# Substitutions in a nanobody against an Imperialibacter peptidylprolyl isomerase

The binder covers a surface of an Imperialibacter peptidylprolyl isomerase where several strands meet a loop and a short helix. Aromatic and aliphatic side chains lie there alongside several glutamates. The binder is a nanobody (VHH) of 123 residues, whose binding loops are called CDR1, CDR2 and CDR3.

Target sequence: MLTVQKEHIISLRYTMKDDQGVLLEDRMSGRPVEFLYGSGEILPELEANLSGMVPGDVANLNFSTELGNSLVSYFFEVVVEDVRKATESEIANGRPEGAKENTDCGPECECW

Starting nanobody: EVQLVESGGGLVQPGGSLRLSCAASGFSIGNYAMSWVRQAPGKGLEWIGTITLFDSTYYNPSLKSLVTISRDNSKNTLYLQMNSLRAEDTATYYCAADKRKVGPTPDLYFDYWGQGTTVTVSS

All complexes are computed models, so the binding outcomes are predictions rather than measurements. Numbering runs sequentially along each chain and follows no antibody scheme. Each trial modifies, and is compared with, the best design so far, called the reference.

## Trial 1

K to A at position 101, with D to Y at position 107, is predicted to diminish binding sharply. In the reference, K101 of CDR3 lies against target V33, hydrogen-bonds to the backbone of target E34, and holds target E41 through a salt bridge and a backbone hydrogen bond. Binder D107 only grazes the target. The variant has no reliable placement. Alanine cannot supply lysine's charge or reach, but either substitution could be responsible.

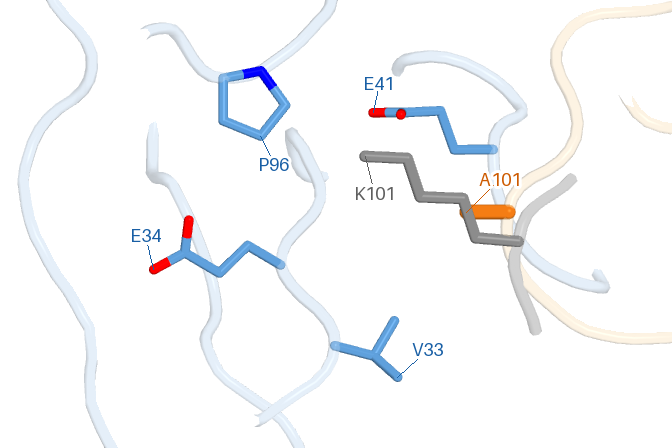
K to A at position 101, with the old side chain gray, the new one orange, and target V33, E34, E41 and P96 blue. Throughout, dashed lines are the polar contacts of just the one model drawn; a bond that most other predictions lack is treated as absent in the text.

## Trial 2

Combining K to Y at position 101 with G to L at position 103 is expected to hurt. The nanobody shifts, and its tyrosine meets target I42 in place of the polar links to E34 and E41. The leucine reaches target L12, Y14, I42 and F76, but this added hydrophobic contact apparently fails to cover the losses.

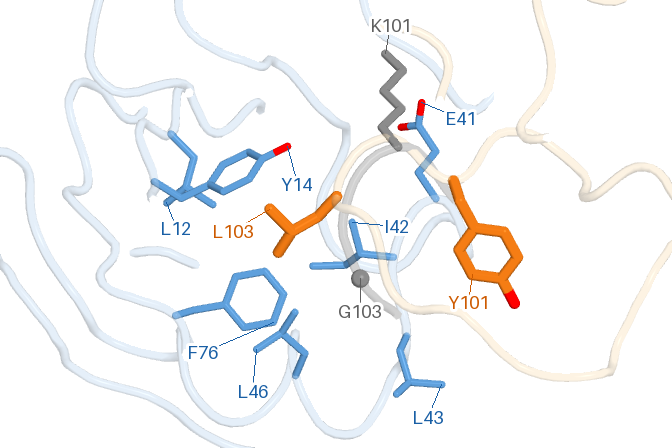
K to Y at position 101 and G to L at position 103, near target Y14, E41, I42 and F76.

## Trial 3

With F to V at position 54, the nanobody is predicted to bind much more weakly. F54 of CDR2 rests against target R27, V33 and E101. Valine is probably too short to span them, and the modeled complex becomes uncertain.

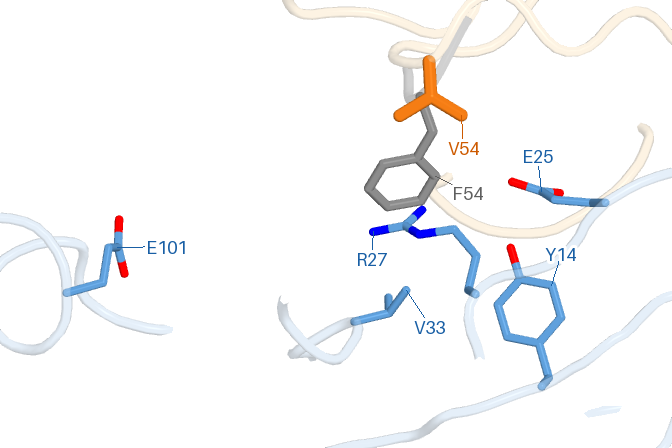
F to V at position 54, near target R27, V33 and E101.

## Trial 4

G to D at position 26 and V to L at position 102 are together predicted to diminish binding. Binder position 26 stays peripheral. Binder V102 sits among target Y14, V33, I42, L46 and F76 and makes a backbone hydrogen bond with target L43. Leucine, in a shifted complex, loses that bond and the V33 and L46 contacts, suggesting that a longer side chain seats the loop poorly in this pocket.

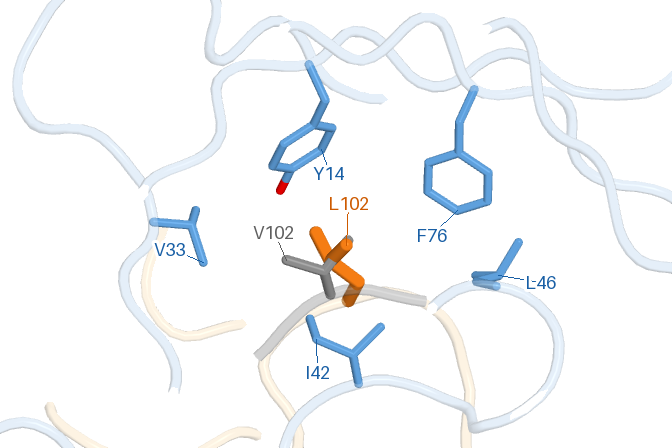
V to L at position 102, among target Y14, V33, I42, L46 and F76.

## Trial 5

Pairing V to W at position 102 with G to L at position 103 is expected to hurt. The tryptophan lies against target V33 and E41, while the leucine takes over valine's contacts with target Y14, I42 and L46. Binder K101 loses its salt bridge and its bond to target E34. The pocket appears to be refilled at the cost of polar contacts, and new contacts near the target's C terminus do not compensate.

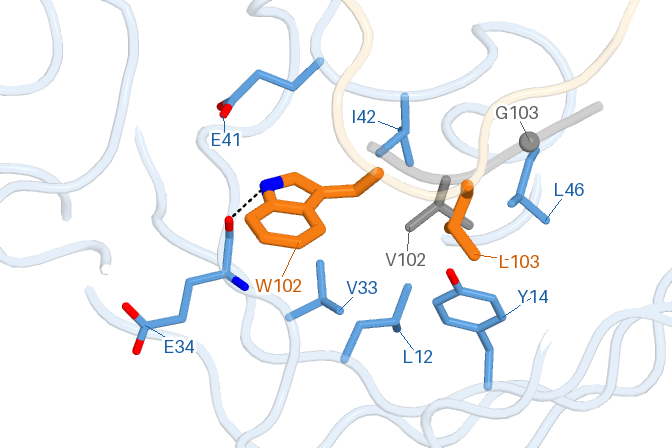
V to W at position 102 and G to L at position 103, near target Y14, V33, E41 and I42.

## Trial 6

T to F at position 52 is predicted to diminish binding. The CDR2 threonine hydrogen-bonds to target E25, which phenylalanine cannot do. The ring touches target M16, L24 and E25, but the nanobody moves, separating its F54 from target V33 and its Y58 from target M16. A small polar residue seems to fit better.

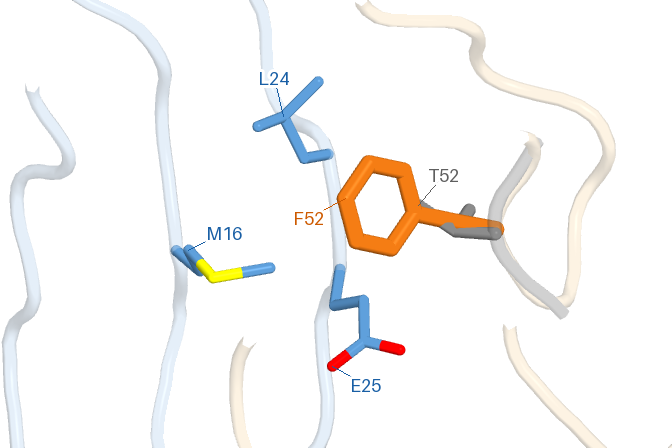
T to F at position 52 near target M16, L24 and E25, with the old binder overlaid on the new pose.

## Trial 7

F to L at position 54 is expected to hurt greatly. No dependable complex emerges to show what replaces the ring's contacts with target R27, V33 and E101. Since leucine and valine both fare badly, the site probably needs a broad aromatic face as well as hydrophobicity.

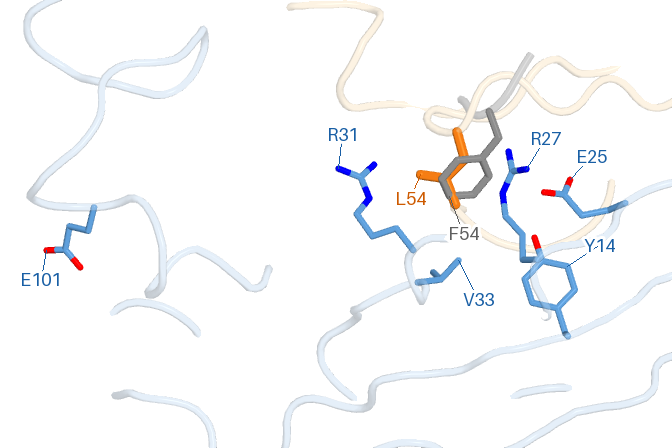
F to L at position 54, near target E25, R27, V33 and E101.

## Trial 8

Given K to Y at position 101 alone, the nanobody is predicted to bind far more weakly. Tyrosine cannot form the salt bridge with target E41 and may be too bulky here, though the variant's placement is unresolved. The loss in trial 2 is milder, so leucine at binder position 103 seems to cushion this particular substitution.

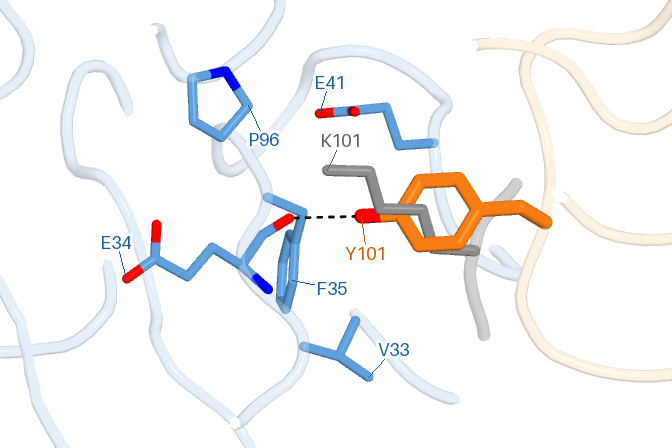
K to Y at position 101, near target V33, E34, F35 and E41.

## Trial 9

K to E at position 99, with P to N at position 104, leaves predicted binding about the same, and the reference stands. Binder residue 99 only brushes target E41 with either charge, while the asparagine gives up proline's contact with target Y74. Neither original side chain appears essential in this reference.

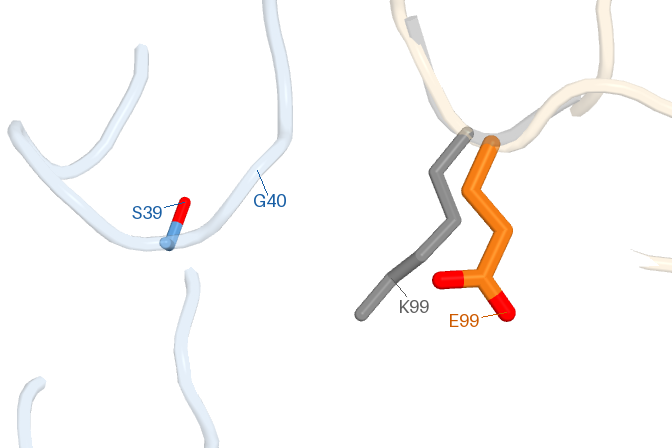
K to E at position 99, near target S39 and G40.

## Trial 10

S to D at position 56 plus K to F at position 99 is predicted to diminish binding severely. Binder S56 hydrogen-bonds to target E25, whereas binder K99 makes little contact. Aspartate could repel that glutamate, but with two substitutions and no trustworthy complex, the cause stays open.

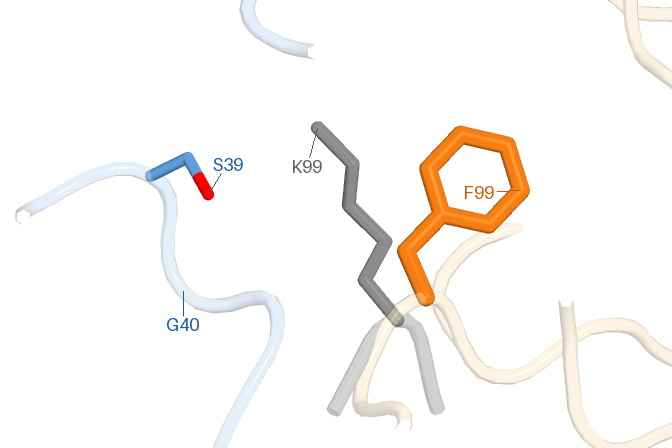
K to F at position 99, near target S39 and G40.

## Trial 11

P to F at position 104 is expected to hurt. The proline rests on target Y74, while the larger ring merely skims target M16 and Y74. Trial 9 loses the Y74 contact without evident cost, so contacts alone do not explain this result.

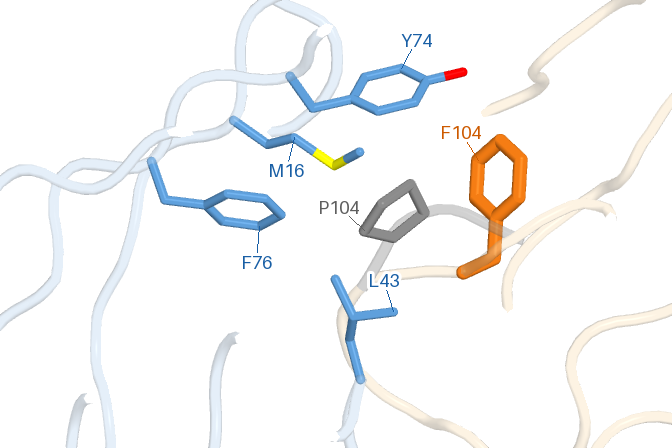
P to F at position 104, near target M16, L43, Y74 and F76.

## Trial 12

After G to I at position 103, the nanobody is predicted to bind more weakly. Glycine hardly meets the target, whereas isoleucine contacts target Y14, V33, I42 and F76 in a shifted complex. All of these are partners of binder V102 in the reference, so the new side chain may compete with its neighbor.

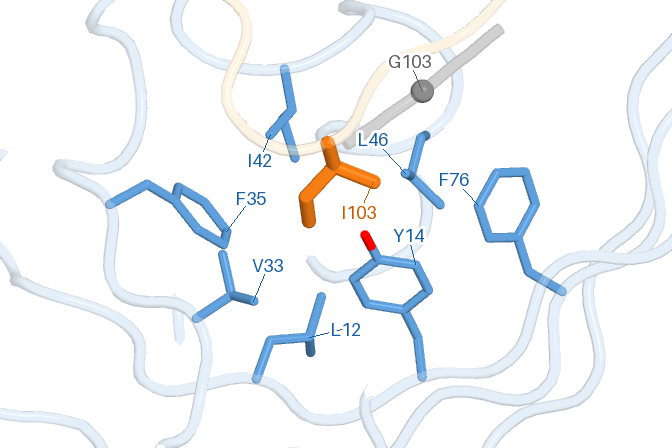
G to I at position 103 near target Y14, V33, I42 and F76, with the old binder overlaid on the new pose.

## Trial 13

L to Y at position 53 and K to H at position 101 are expected to make little difference together, and neither is kept. Binder position 53 has almost no contact in either form. Histidine retains target V33 and the backbone bond with E41, but loses the salt bridge and the E34 bond. The shifted nanobody gains hydrogen bonds to target L24 and E25, which may offset those losses.

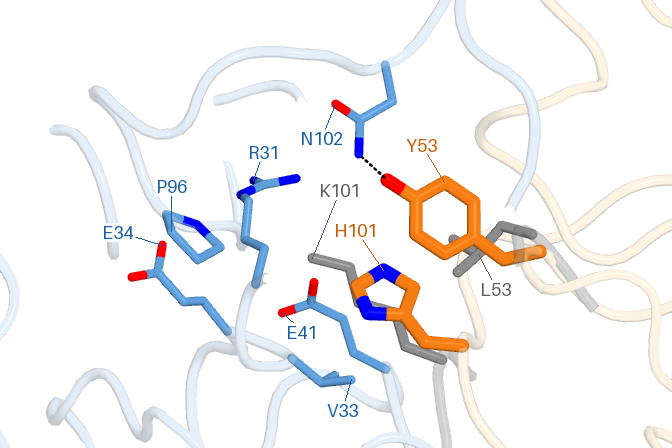
L to Y at position 53 and K to H at position 101, with target R31, V33, E34 and E41.

## Trial 14

P to K at position 106 is predicted to boost binding, and this variant becomes the reference. The CDR3 proline lies against target T65 and Y74. Lysine forms a salt bridge with target E45, hydrogen-bonds to T65 and the E66 backbone, and lies along T65, E66 and L67. Its length and charge plausibly suit this acidic patch.

The nanobody also shifts: its K99 and R100 gain hydrogen bonds to the backbones of target G94 and G40, respectively, while its V102 loses touch with target L46.

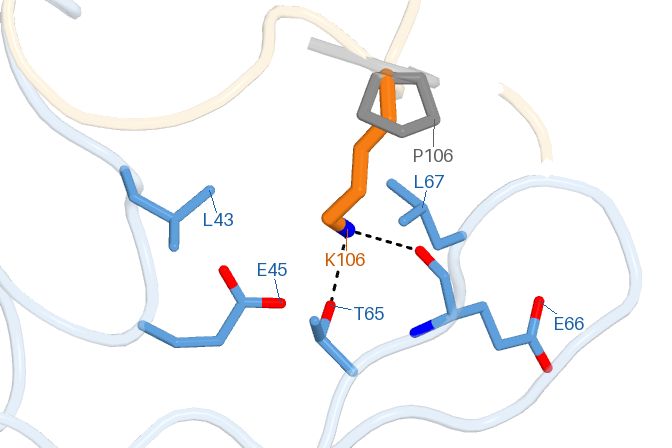
P to K at position 106 near target E45, T65, E66 and L67, with the old binder overlaid on the new pose.

## Trial 15

G to A at position 26, with S to N at position 56, is expected to hurt badly. Binder G26 has no stable contact, while binder S56 sits against target E25. Asparagine may fit poorly there, or alanine may disturb CDR1. The complex is too uncertain to tell.

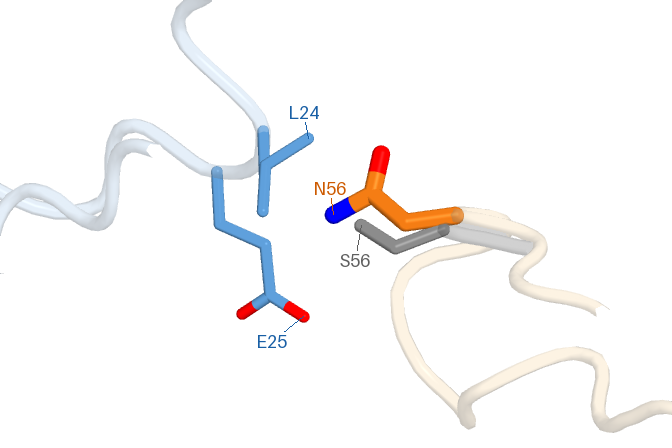
S to N at position 56 near target L24 and E25, with the variant overlaid on the reference pose.

## Trial 16

With Y to L at position 58 and P to V at position 104, the nanobody is predicted to bind much more weakly. In the reference, binder Y58 touches target M16 and hydrogen-bonds to E25, and binder P104 now meets target L67. The variant cannot be placed reliably. Losing either tyrosine's ring or proline's backbone constraint could contribute.

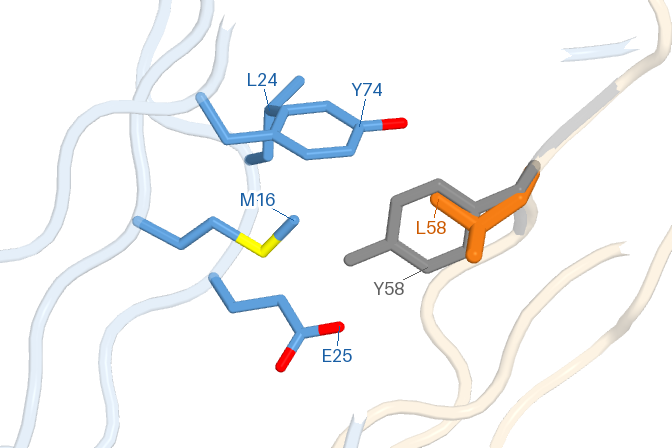
Y to L at position 58 near target M16, E25 and Y74, with the variant overlaid on the reference pose.

## Trial 17

G to S at position 103 is predicted to diminish binding steeply. The glycine only grazes target E25, so lost contacts hardly explain why the variant finds no clear placement. CDR3 may need the backbone freedom or clearance that glycine provides.

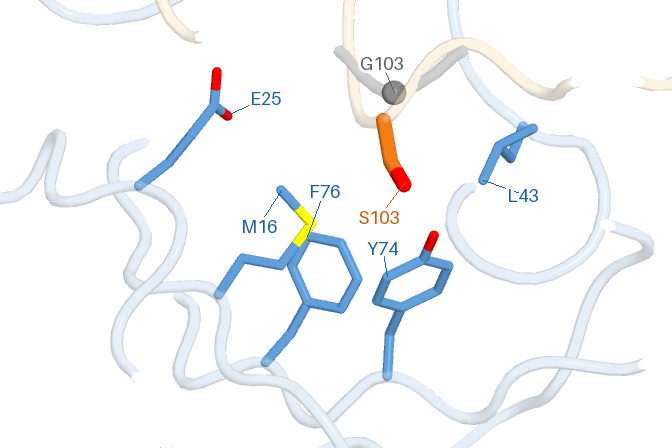
G to S at position 103, near target M16, E25, L43 and F76.

## Trial 18

V to I at position 102, alongside G to L at position 103, is expected to hurt severely. Binder V102 nestles against target Y14, I42 and F76, with backbone hydrogen bonds to E41 and L43. Added bulk could disrupt this arrangement, but the variant's geometry is uncertain, and replacing the glycine might account for the loss by itself.

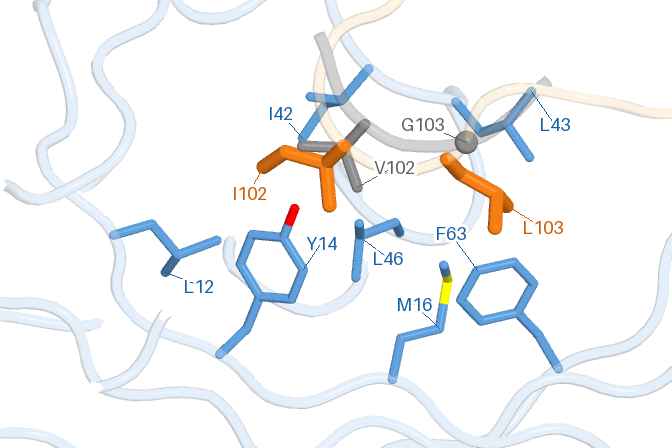
V to I at position 102 and G to L at position 103, near target Y14, I42, L43 and L46.

## Trial 19

With S to T at position 56 and Y to F at position 58, the nanobody is predicted to bind more tightly, and both substitutions are kept. Threonine hydrogen-bonds to target E25, which the serine only touches in the reference. Phenylalanine gives up tyrosine's bond to E25, keeps target M16 and adds Y74. Binder F54 also gains contact with target E25, while binder K106 lies less closely against target T65 and E66. The pair seems to divide polar and hydrophobic roles more effectively, though neither substitution is tested alone.

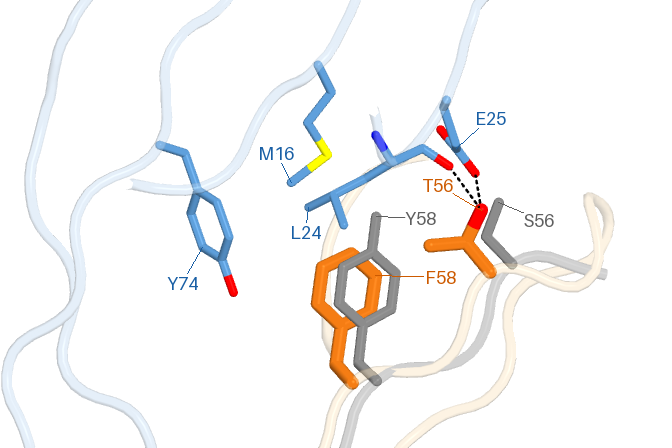
S to T at position 56 and Y to F at position 58, near target M16, L24, E25 and Y74.

## The final design

The best design carries P to K at position 106, S to T at position 56 and Y to F at position 58. It is predicted to bind far more tightly than the starting nanobody, and its interface is modeled with confidence.

Final nanobody: EVQLVESGGGLVQPGGSLRLSCAASGFSIGNYAMSWVRQAPGKGLEWIGTITLFDTTFYNPSLKSLVTISRDNSKNTLYLQMNSLRAEDTATYYCAADKRKVGPTKDLYFDYWGQGTTVTVSS

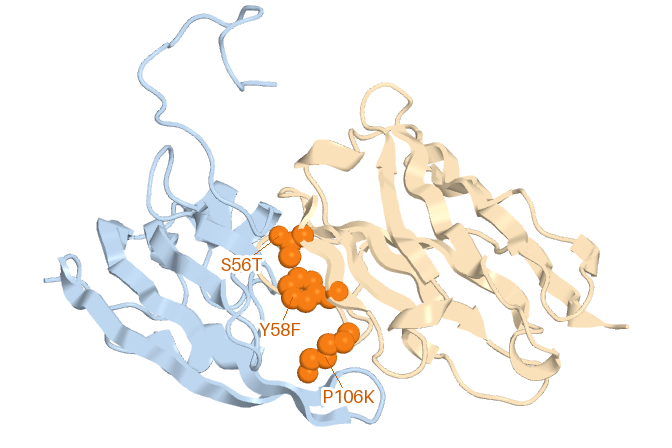
The final complex, with the target pale blue, the binder pale orange, and side chains that differ from the start as orange spheres.

## What this target wants from a binder

In CDR3, the predictions favor a compact valine at position 102, set among target Y14, I42, L46 and F76 with backbone bonds to E41 and L43, followed by glycine at 103. They favor lysines at binder positions 101 and 106, paired with target E41 and E45, although histidine at 101 is tolerated in one combination. Binder K99 and R100 add hydrogen bonds to the target backbone.

In CDR2, they favor aromatic rings at position 54, against target R27 and V33, and at 58, against target M16 and Y74. Small hydroxyl-bearing residues suit binder positions 52 and 56, near target E25. Framework W47 and P61 also cover target L67, but are untested.

The predictions argue against aliphatic replacements at binder position 54, phenylalanine at 52 or 104, tyrosine at 101, and side chains at 103. Larger residues at 102, alanine at 101, leucine at 58, and aspartate or asparagine at 56 also look unfavorable, on the weaker evidence of paired substitutions. Overall, they favor polar partners for the target's glutamates over extra hydrophobic bulk around its pocket.